Engineer: The target is dihydroorotate dehydrogenase from Bacillales, possibly a single domain of it. The site spans helices, strands and loops, mixing hydrophobic and charged residues.

Target sequence: MASILVVGADHLGNMPEHLADIGFDEVMHMSGRKCQMVRKGIPDKVDAVLVLTDYVNHNLTKAIKQQAKEQEVPIYYAKRSWCSVKKALCACADTCEWLNDRKEALP

Starting minibinder, 82 residues: SARHRRVALRLLLLFNHAYQQAGSSRELARALRRIIARFLRANAGDARVVRALRAFRREVNDPRNDKPALTRHFLRALRGIN

Structure prediction before any mutation:
Amino acid sequence: MASILVVGADHLGNMPEHLADIGFDEVMHMSGRKCQMVRKGIPDKVDAVLVLTDYVNHNLTKAIKQQAKEQEVPIYYAKRSWCSVKKALCACADTCEWLNDRKEALP
Amino acid sequence: SARHRRVALRLLLLFNHAYQQAGSSRELARALRRIIARFLRANAGDARVVRALRAFRREVNDPRNDKPALTRHFLRALRGIN
Repeated sequence: MASILVVGADHLGNMPEHLADIGFDEVMHMSGRKCQMVRKGIPDKVDAVLVLTDYVNHNLTKAIKQQAKEQEVPIYYAKRSWCSVKKALCACADTCEWLNDRKEALP
Repeated sequence: SARHRRVALRLLLLFNHAYQQAGSSRELARALRRIIARFLRANAGDARVVRALRAFRREVNDPRNDKPALTRHFLRALRGIN
């Protein structure tokens, strides 16, 4: 299925379940405090990066942003609430509706 | 299929990112042409994906389409894939 790297925060709470509901079967998490993760960068085959802006080191954010640009991986910025994340993943109301329907779009 | 759902989600993520980054419909169209070309190469053997993306590409190449119109055409393409 699809994979997302969440950057920031120590704990994601219900975020992985919400992301799985819209089609991210693989949720990877990088704590916003670990400098060594900056060196390793974005894992291969990641479909998107989501940065939780309230819980991330500024240097990590800069490094991840540059790596996402180089790897042509879409990067999104949100607060750690599902409402904020969903809005960040959408371009407009119409694409939000499509995204919400993915859980029910099984053939 | 599961494969088509993954392709659709990946296209949506790239579309939404390009939409957020583009300051104009011209910039969005340029980004979308690159995305379409990438996916046509990666999915050349999948007639459903190829048909949907070729139809969308025609709309992306029409300079009369603004960002809301491109969004409507994009969602039509996603429905054809999914």

Analyst: The binder's first helix lies across that site, and its fourth helix meets the target around Thr95 and Trp98. All structures and binding changes here come from computational prediction, not measurement.

Engineer: Would you expect glutamine in place of Ala8 and serine in place of Asn16 to help this binder engage the target?

Analyst: Yes, they should help, and this mutant becomes the baseline. On the first helix, Gln8 rests against target Trp98, as alanine does. Ser16 keeps asparagine's hydrogen bonds to the backbone of target Leu89 and Ala91, and binder Phe15 now meets target Thr95. A smaller polar group may fit that loop better, but either mutation could be responsible.

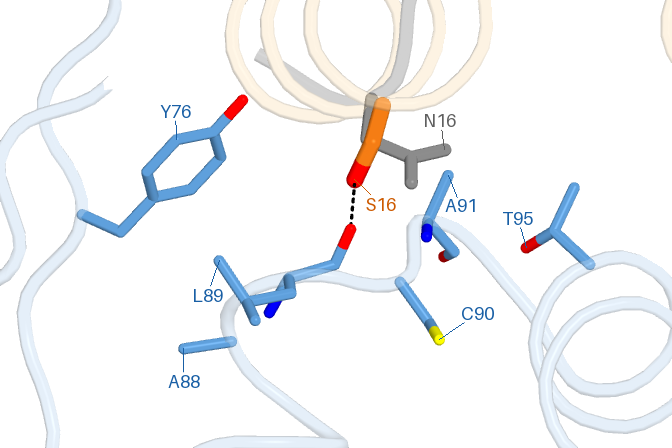
Serine in place of Asn16 near target Leu89 and Ala91, with the old side chain gray, the new one orange and target residues blue. Dashes in these pictures mark polar contacts in a single prediction; the text counts only contacts that most of the models share.

Engineer: With lysine in place of Arg5 and phenylalanine in place of Arg10, does the mutant bind less or more avidly than the baseline?

Analyst: About equally avidly, by prediction, so the baseline stays. Lys5 preserves a backbone hydrogen bond with target Arg102. Phe10 gives up the salt bridge to target Asp47 and the hydrogen bond to Met1, but lies against Ala2 and Asp47, which may compensate.

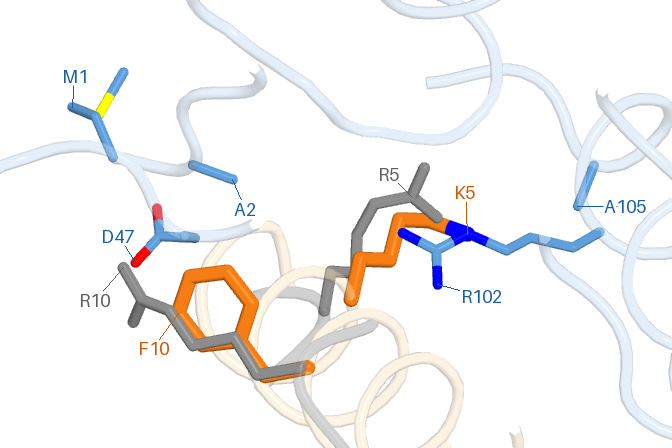
Phenylalanine in place of Arg10 and lysine in place of Arg5, with target Ala2, Asp47 and Arg102.

Engineer: What do leucine in place of Ser16 and methionine in place of Gln20 do to affinity?

Analyst: They reduce predicted affinity sharply, leaving no reliable bound arrangement. In the baseline, both positions hydrogen-bond to the target backbone between Ala88 and Ala91. Hydrophobic side chains probably leave those backbone groups without partners.

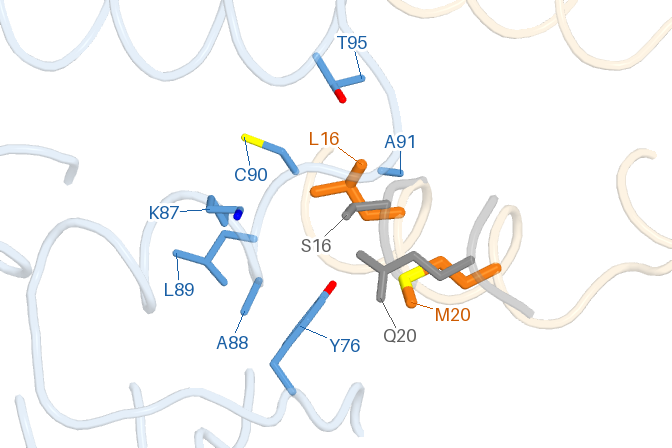
Leucine in place of Ser16 and methionine in place of Gln20, beside target Ala88 through Ala91.

Engineer: Against the baseline, does binding improve with lysine in place of Arg5 and isoleucine in place of Leu14?

Analyst: No, predicted binding declines. Lys5 keeps its bond to target Arg102 and adds a salt bridge to Glu104, but Ile14 only grazes target Pro74, where leucine sits snugly. Isoleucine's branching near the backbone may spoil that fit, though its effect isn't isolated.

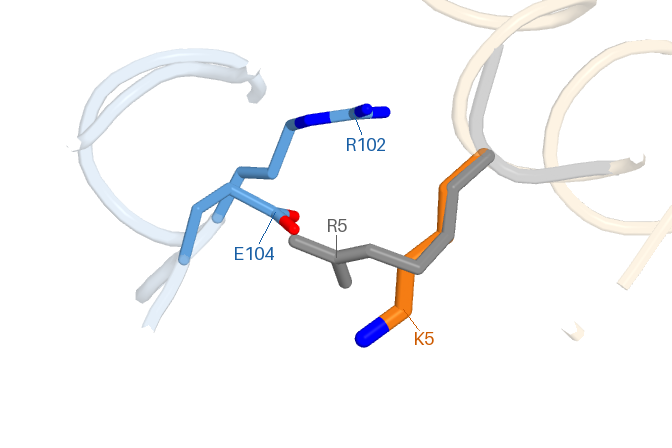
Lysine in place of Arg5, with target Arg102 and Glu104.

Engineer: Does tryptophan in place of both Leu9 and Arg10 improve or worsen binding?

Analyst: It is predicted to worsen it greatly, and the binder cannot be placed with confidence. Baseline Leu9 nestles against target Gly23 and Phe24, while Arg10 pairs with target Asp47. Neighbouring bulky rings may be too much for this patch.

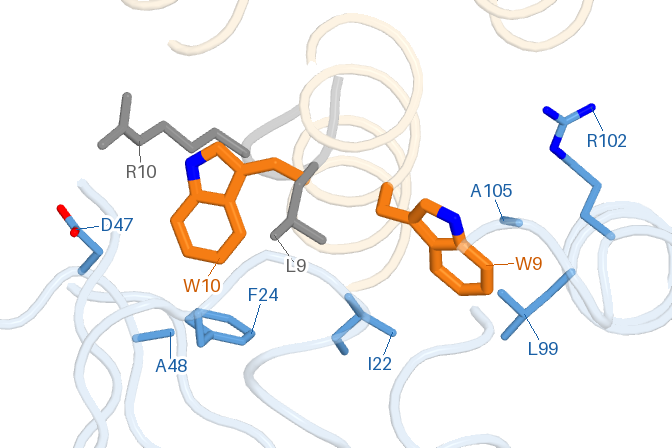
Tryptophan in place of Leu9 and Arg10, near target Phe24 and Asp47.

Engineer: Would you expect tyrosine in place of Gln8 and leucine in place of His17 to help engagement?

Analyst: No, they should hinder it severely. In the baseline, Gln8 touches target Trp98, and His17 lies on target Pro74 and Tyr76. The mutant has no trustworthy pose, so contacts cannot show which mutation does the damage.

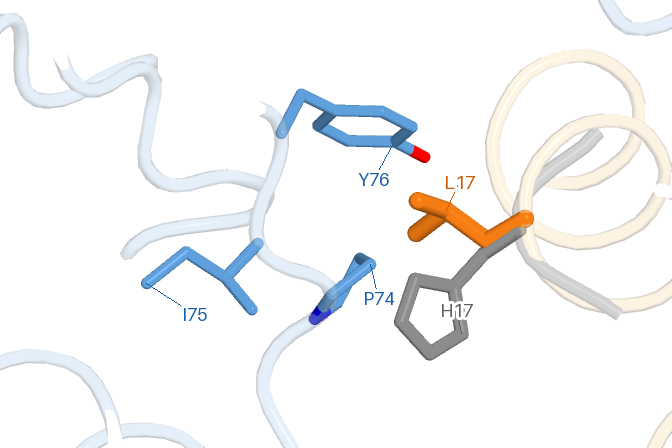
Leucine in place of His17, overlaid on the baseline pose beside target Pro74, Ile75 and Tyr76.

Engineer: Is binding less or more avid with isoleucine in place of Leu12 and arginine in place of Leu78?

Analyst: Far less avid in the prediction, with no dependable placement. Both leucines, from the first and fourth helices, cover target Trp98, and Leu12 also meets target Thr95. Altered branching or a new charge could disrupt that hydrophobic cluster.

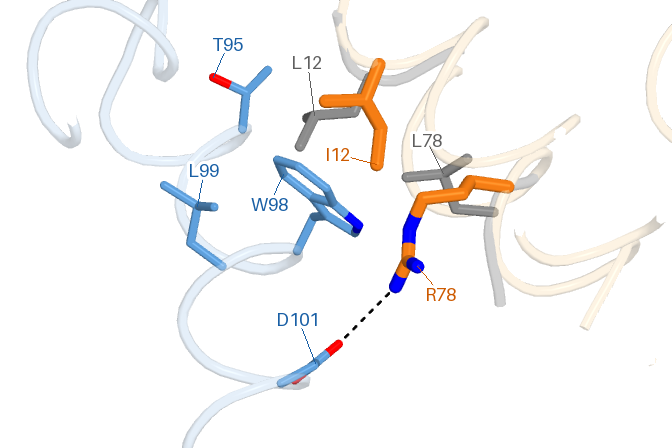
Isoleucine in place of Leu12 and arginine in place of Leu78, around target Thr95 and Trp98.

Engineer: What happens to affinity with alanine in place of Arg6 and histidine in place of Leu14?

Analyst: Predicted affinity rises substantially, making this the baseline. Ala6 largely withdraws from target Met1, while His14 maintains the contact with target Pro74. Binder His17 gains target Ile75, and Arg38, on the binder's second helix, hydrogen-bonds to the backbone of target Glu72. The pair may let the binder settle better along that stretch.

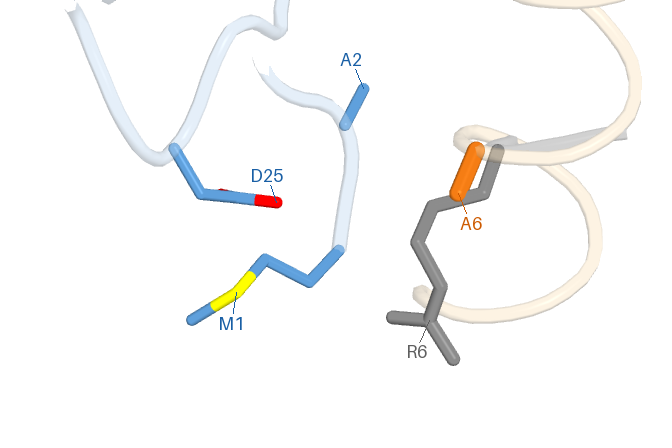
Alanine in place of Arg6, near target Met1, Ala2 and Asp25.

Engineer: Compared with that baseline, is binding improved by tryptophan in place of Leu9 and lysine in place of Arg10?

Analyst: No, modelled binding declines. Lys10 retains arginine's bonds to target Met1 and Asp47. Trp9 reaches beyond target Gly23 and Phe24 to Ile22, Leu99 and Arg102, but binder Leu13 loses its packing against target Tyr76, as does Ser16 against target Ala91. The large ring may gain contacts at its neighbours' expense.

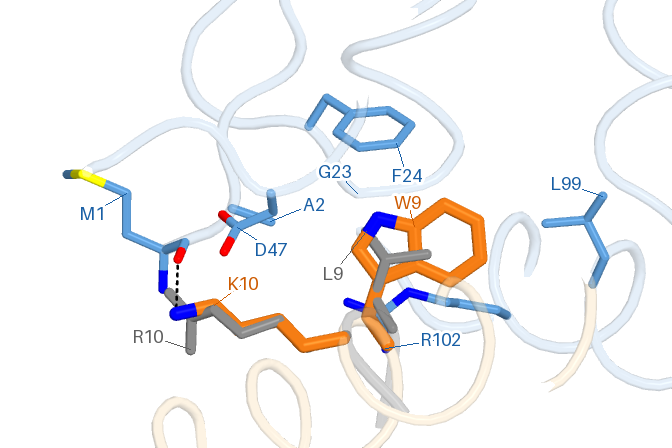
Tryptophan in place of Leu9 and lysine in place of Arg10, with target Phe24, Asp47 and Leu99.

Engineer: Do lysine in place of Arg10 and phenylalanine in place of Leu12 improve or worsen binding?

Analyst: They improve predicted binding, and both enter the baseline. Lys10 keeps the bonds to target Met1 and Asp47 and adds contact with Ala2. Phe12 covers target Thr95, Trp98 and Leu99, like leucine, and binder His17 gains a backbone hydrogen bond with target Tyr76. An aromatic ring may fill the hydrophobic patch better, although the credit belongs to the pair.

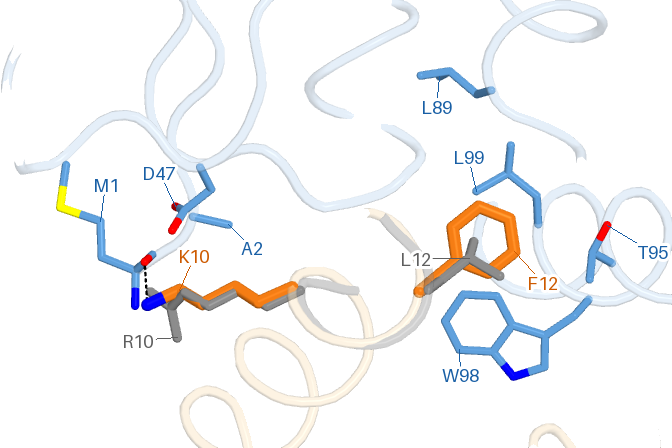
Phenylalanine in place of Leu12 and lysine in place of Arg10, with target Asp47, Thr95, Trp98 and Leu99.

Engineer: Should leucine in place of His17 and phenylalanine in place of Tyr19 help engagement?

Analyst: No, they are expected to hinder it. Phe19 touches target Ala91 just as tyrosine does. Leu17 lies against target Pro74 and Tyr76 but loses the Ile75 contact and the backbone hydrogen bond with Tyr76, making it the likelier cause.

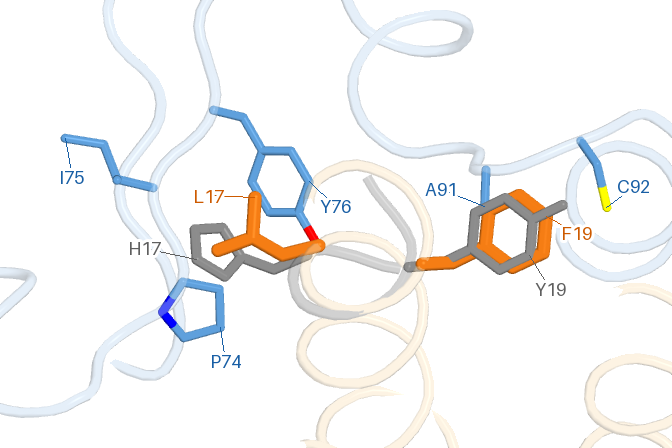
Leucine in place of His17 and phenylalanine in place of Tyr19, with target Pro74, Tyr76 and Ala91.

Engineer: Does a mutant with glutamine in place of Arg48 and asparagine in place of Asp62 bind less or more avidly?

Analyst: About equally, as modelled, so neither is kept. These positions, in the binder's third helix and a loop, make no lasting contact with the target before or after.

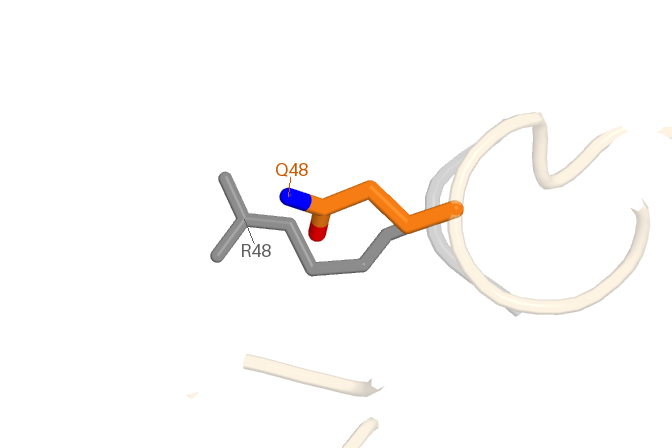
Glutamine in place of Arg48, with no target residue close enough to draw.

Engineer: What do alanine in place of Glu27 and glutamate in place of Pro68 do to affinity?

Analyst: They leave predicted affinity essentially alone, and the baseline stands. Old and new side chains alike, on the second and fourth helices, stay out of the interface.

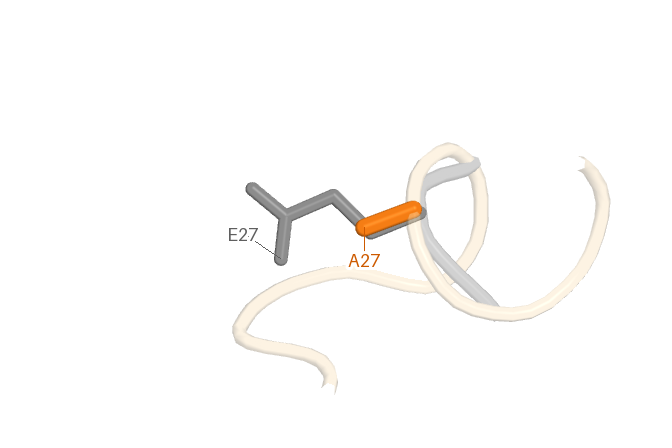
Alanine in place of Glu27, with no target residue nearby.

Engineer: Is binding better than the baseline's with lysine in place of Phe12 and threonine in place of Ile35?

Analyst: No, computed binding declines. Lys12 keeps target Trp98 but loses Thr95 and Leu99. Binder Arg5, Gln8 and Leu75 also lose interactions with target Arg102, Trp98 and Asp94, respectively. A charge probably suits this patch poorly. Position 35 stays off the target, though threonine could affect the binder's fold.

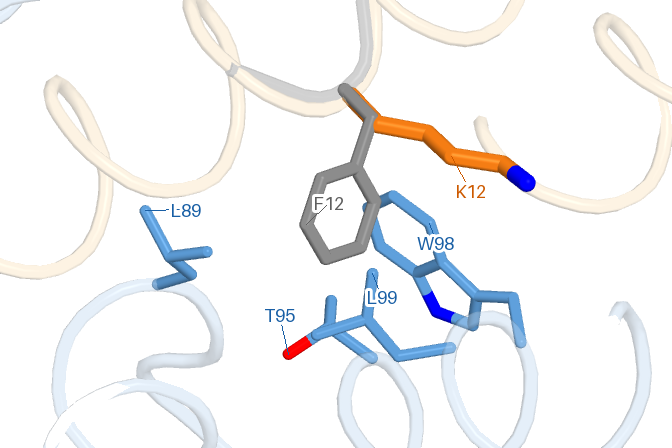
Lysine in place of Phe12, with target Thr95, Trp98 and Leu99.

Engineer: Do tryptophan in place of Phe15 and phenylalanine in place of Gln20 improve or worsen binding?

Analyst: They worsen it in the prediction. Trp15 still meets target Thr95. Phe20 rests on target Ala88, Cys90 and Ala91 without glutamine's hydrogen bonds, and binder Lys10 loses its salt bridge to target Asp47. Added packing, including binder Leu75 on target Thr95, apparently cannot replace those polar interactions.

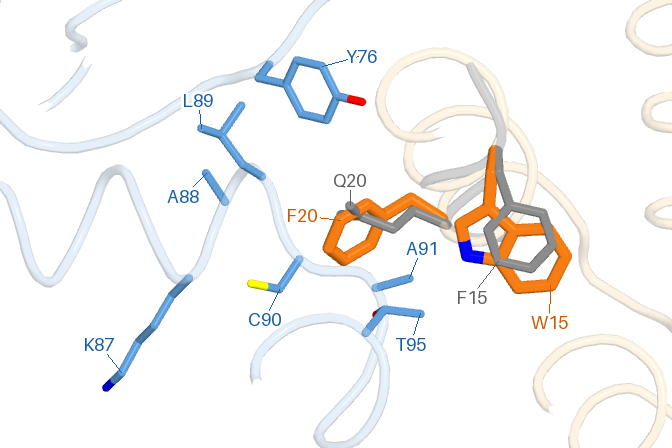
Phenylalanine in place of Gln20 and tryptophan in place of Phe15, with target Ala88, Cys90 and Thr95.

Engineer: Would you expect glutamate in place of Gln21 and glutamine in place of Thr71 to help engagement?

Analyst: No, predicted engagement seems unaffected, so the baseline holds. Position 21 remains clear of the target. Gln71 reaches target Cys92 and Thr95 and hydrogen-bonds to Asp94, all of which threonine merely brushes. Binder Phe12 gains target Leu89, but Phe15 loses target Thr95, so the changes may cancel.

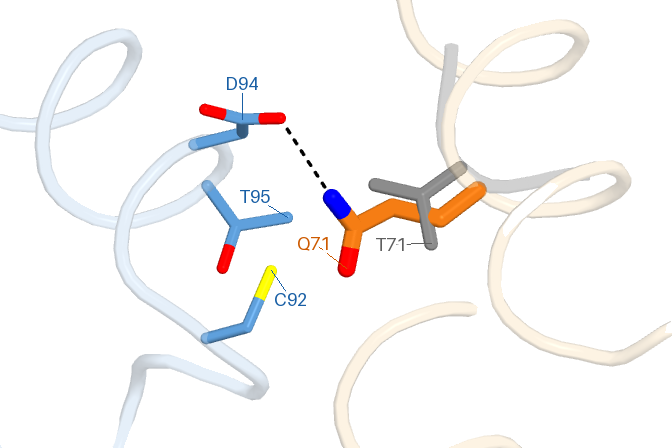
Glutamine in place of Thr71, with target Cys92, Asp94 and Thr95.

Engineer: With methionine in place of Lys10 and histidine in place of Arg38, is binding less or more avid?

Analyst: Much less avid, by prediction. Met10 touches target Asp47 but loses the salt bridge and the bond to Met1. His38 forfeits arginine's salt bridge and hydrogen bond to target Glu72, and binder His17 loses its bond with target Tyr76. Since an earlier mutant tolerates uncharged Phe10, losing Arg38 may matter more, but that is an inference.

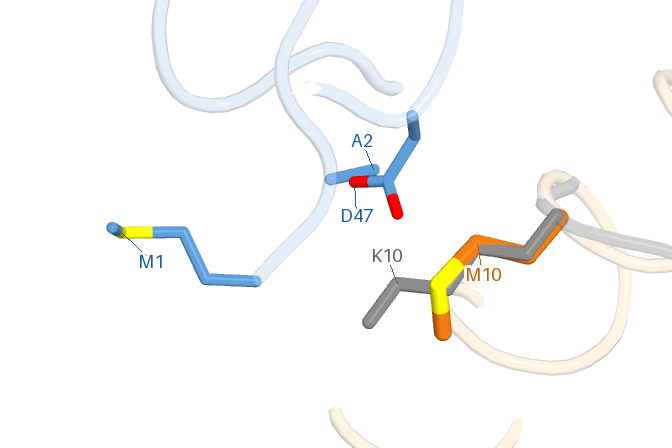
Methionine in place of Lys10, with target Met1, Ala2 and Asp47.

Engineer: How does affinity respond to serine in place of Phe12 and tryptophan in place of Phe15?

Analyst: It is predicted to fall. Trp15 keeps target Thr95, but Ser12 retains only target Trp98, probably leaving the hydrophobic patch underfilled. Binder His17 also loses its bond with target Tyr76, and Gln20 its contact with target Ala91.

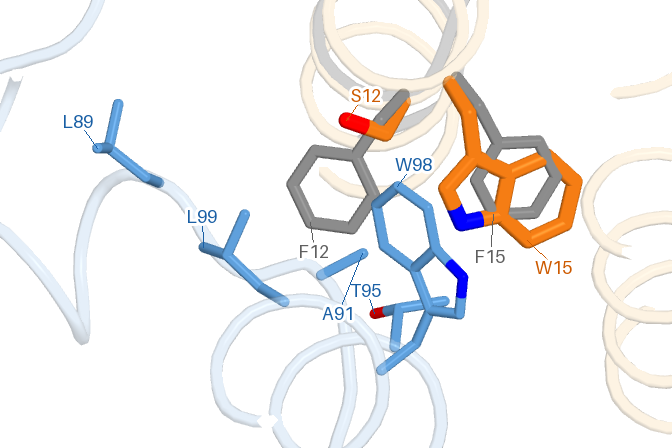
Serine in place of Phe12 and tryptophan in place of Phe15, with target Thr95, Trp98 and Leu99.

Engineer: Which design comes out best overall?

Analyst: The one carrying Ala6, Gln8, Lys10, Phe12, His14 and Ser16. It is predicted to bind far better than the start, with a confidently modelled interface.

Its sequence: SARHRAVQLKLFLHFSHAYQQAGSSRELARALRRIIARFLRANAGDARVVRALRAFRREVNDPRNDKPALTRHFLRALRGIN

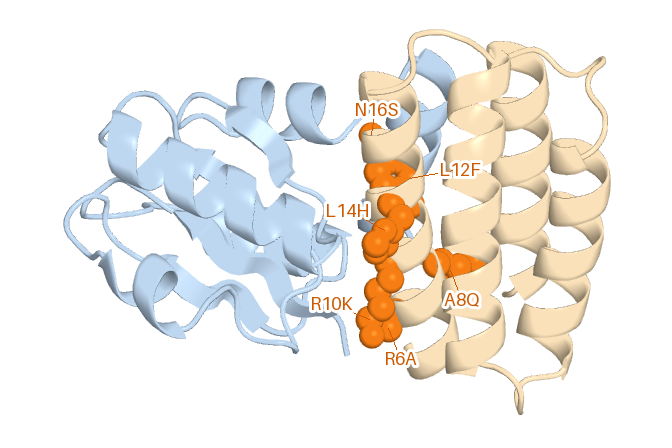
The whole final complex, with the target pale blue, the binder pale orange and side chains that differ from the start as orange spheres.

Engineer: What does this target want from a binder?

Analyst: The predictions favor a helix with a hydrophobic centre: Phe12 on target Thr95, Trp98 and Leu99, and Leu9 and Leu13 around target Phe24, with the fourth helix's Leu75 and Leu78 helping cover Trp98. They also favor polar partners for the target's backbone, with Ser16 and Gln20 along target Ala88 to Ala91, and histidines at 14 and 17 by target Pro74 to Tyr76. Positive charges complete the interface, with Arg34 and Arg38 facing target Glu72 and Lys10 facing target Asp47, although position 10 appears less strict.

Because the mutations come in pairs, individual blame is tentative. Still, the predictions argue against tryptophan at binder position 9, small or charged residues at 12, leucine at 17, hydrophobic replacements at 16 and 20, and giving up the charges at 10 and 38 together.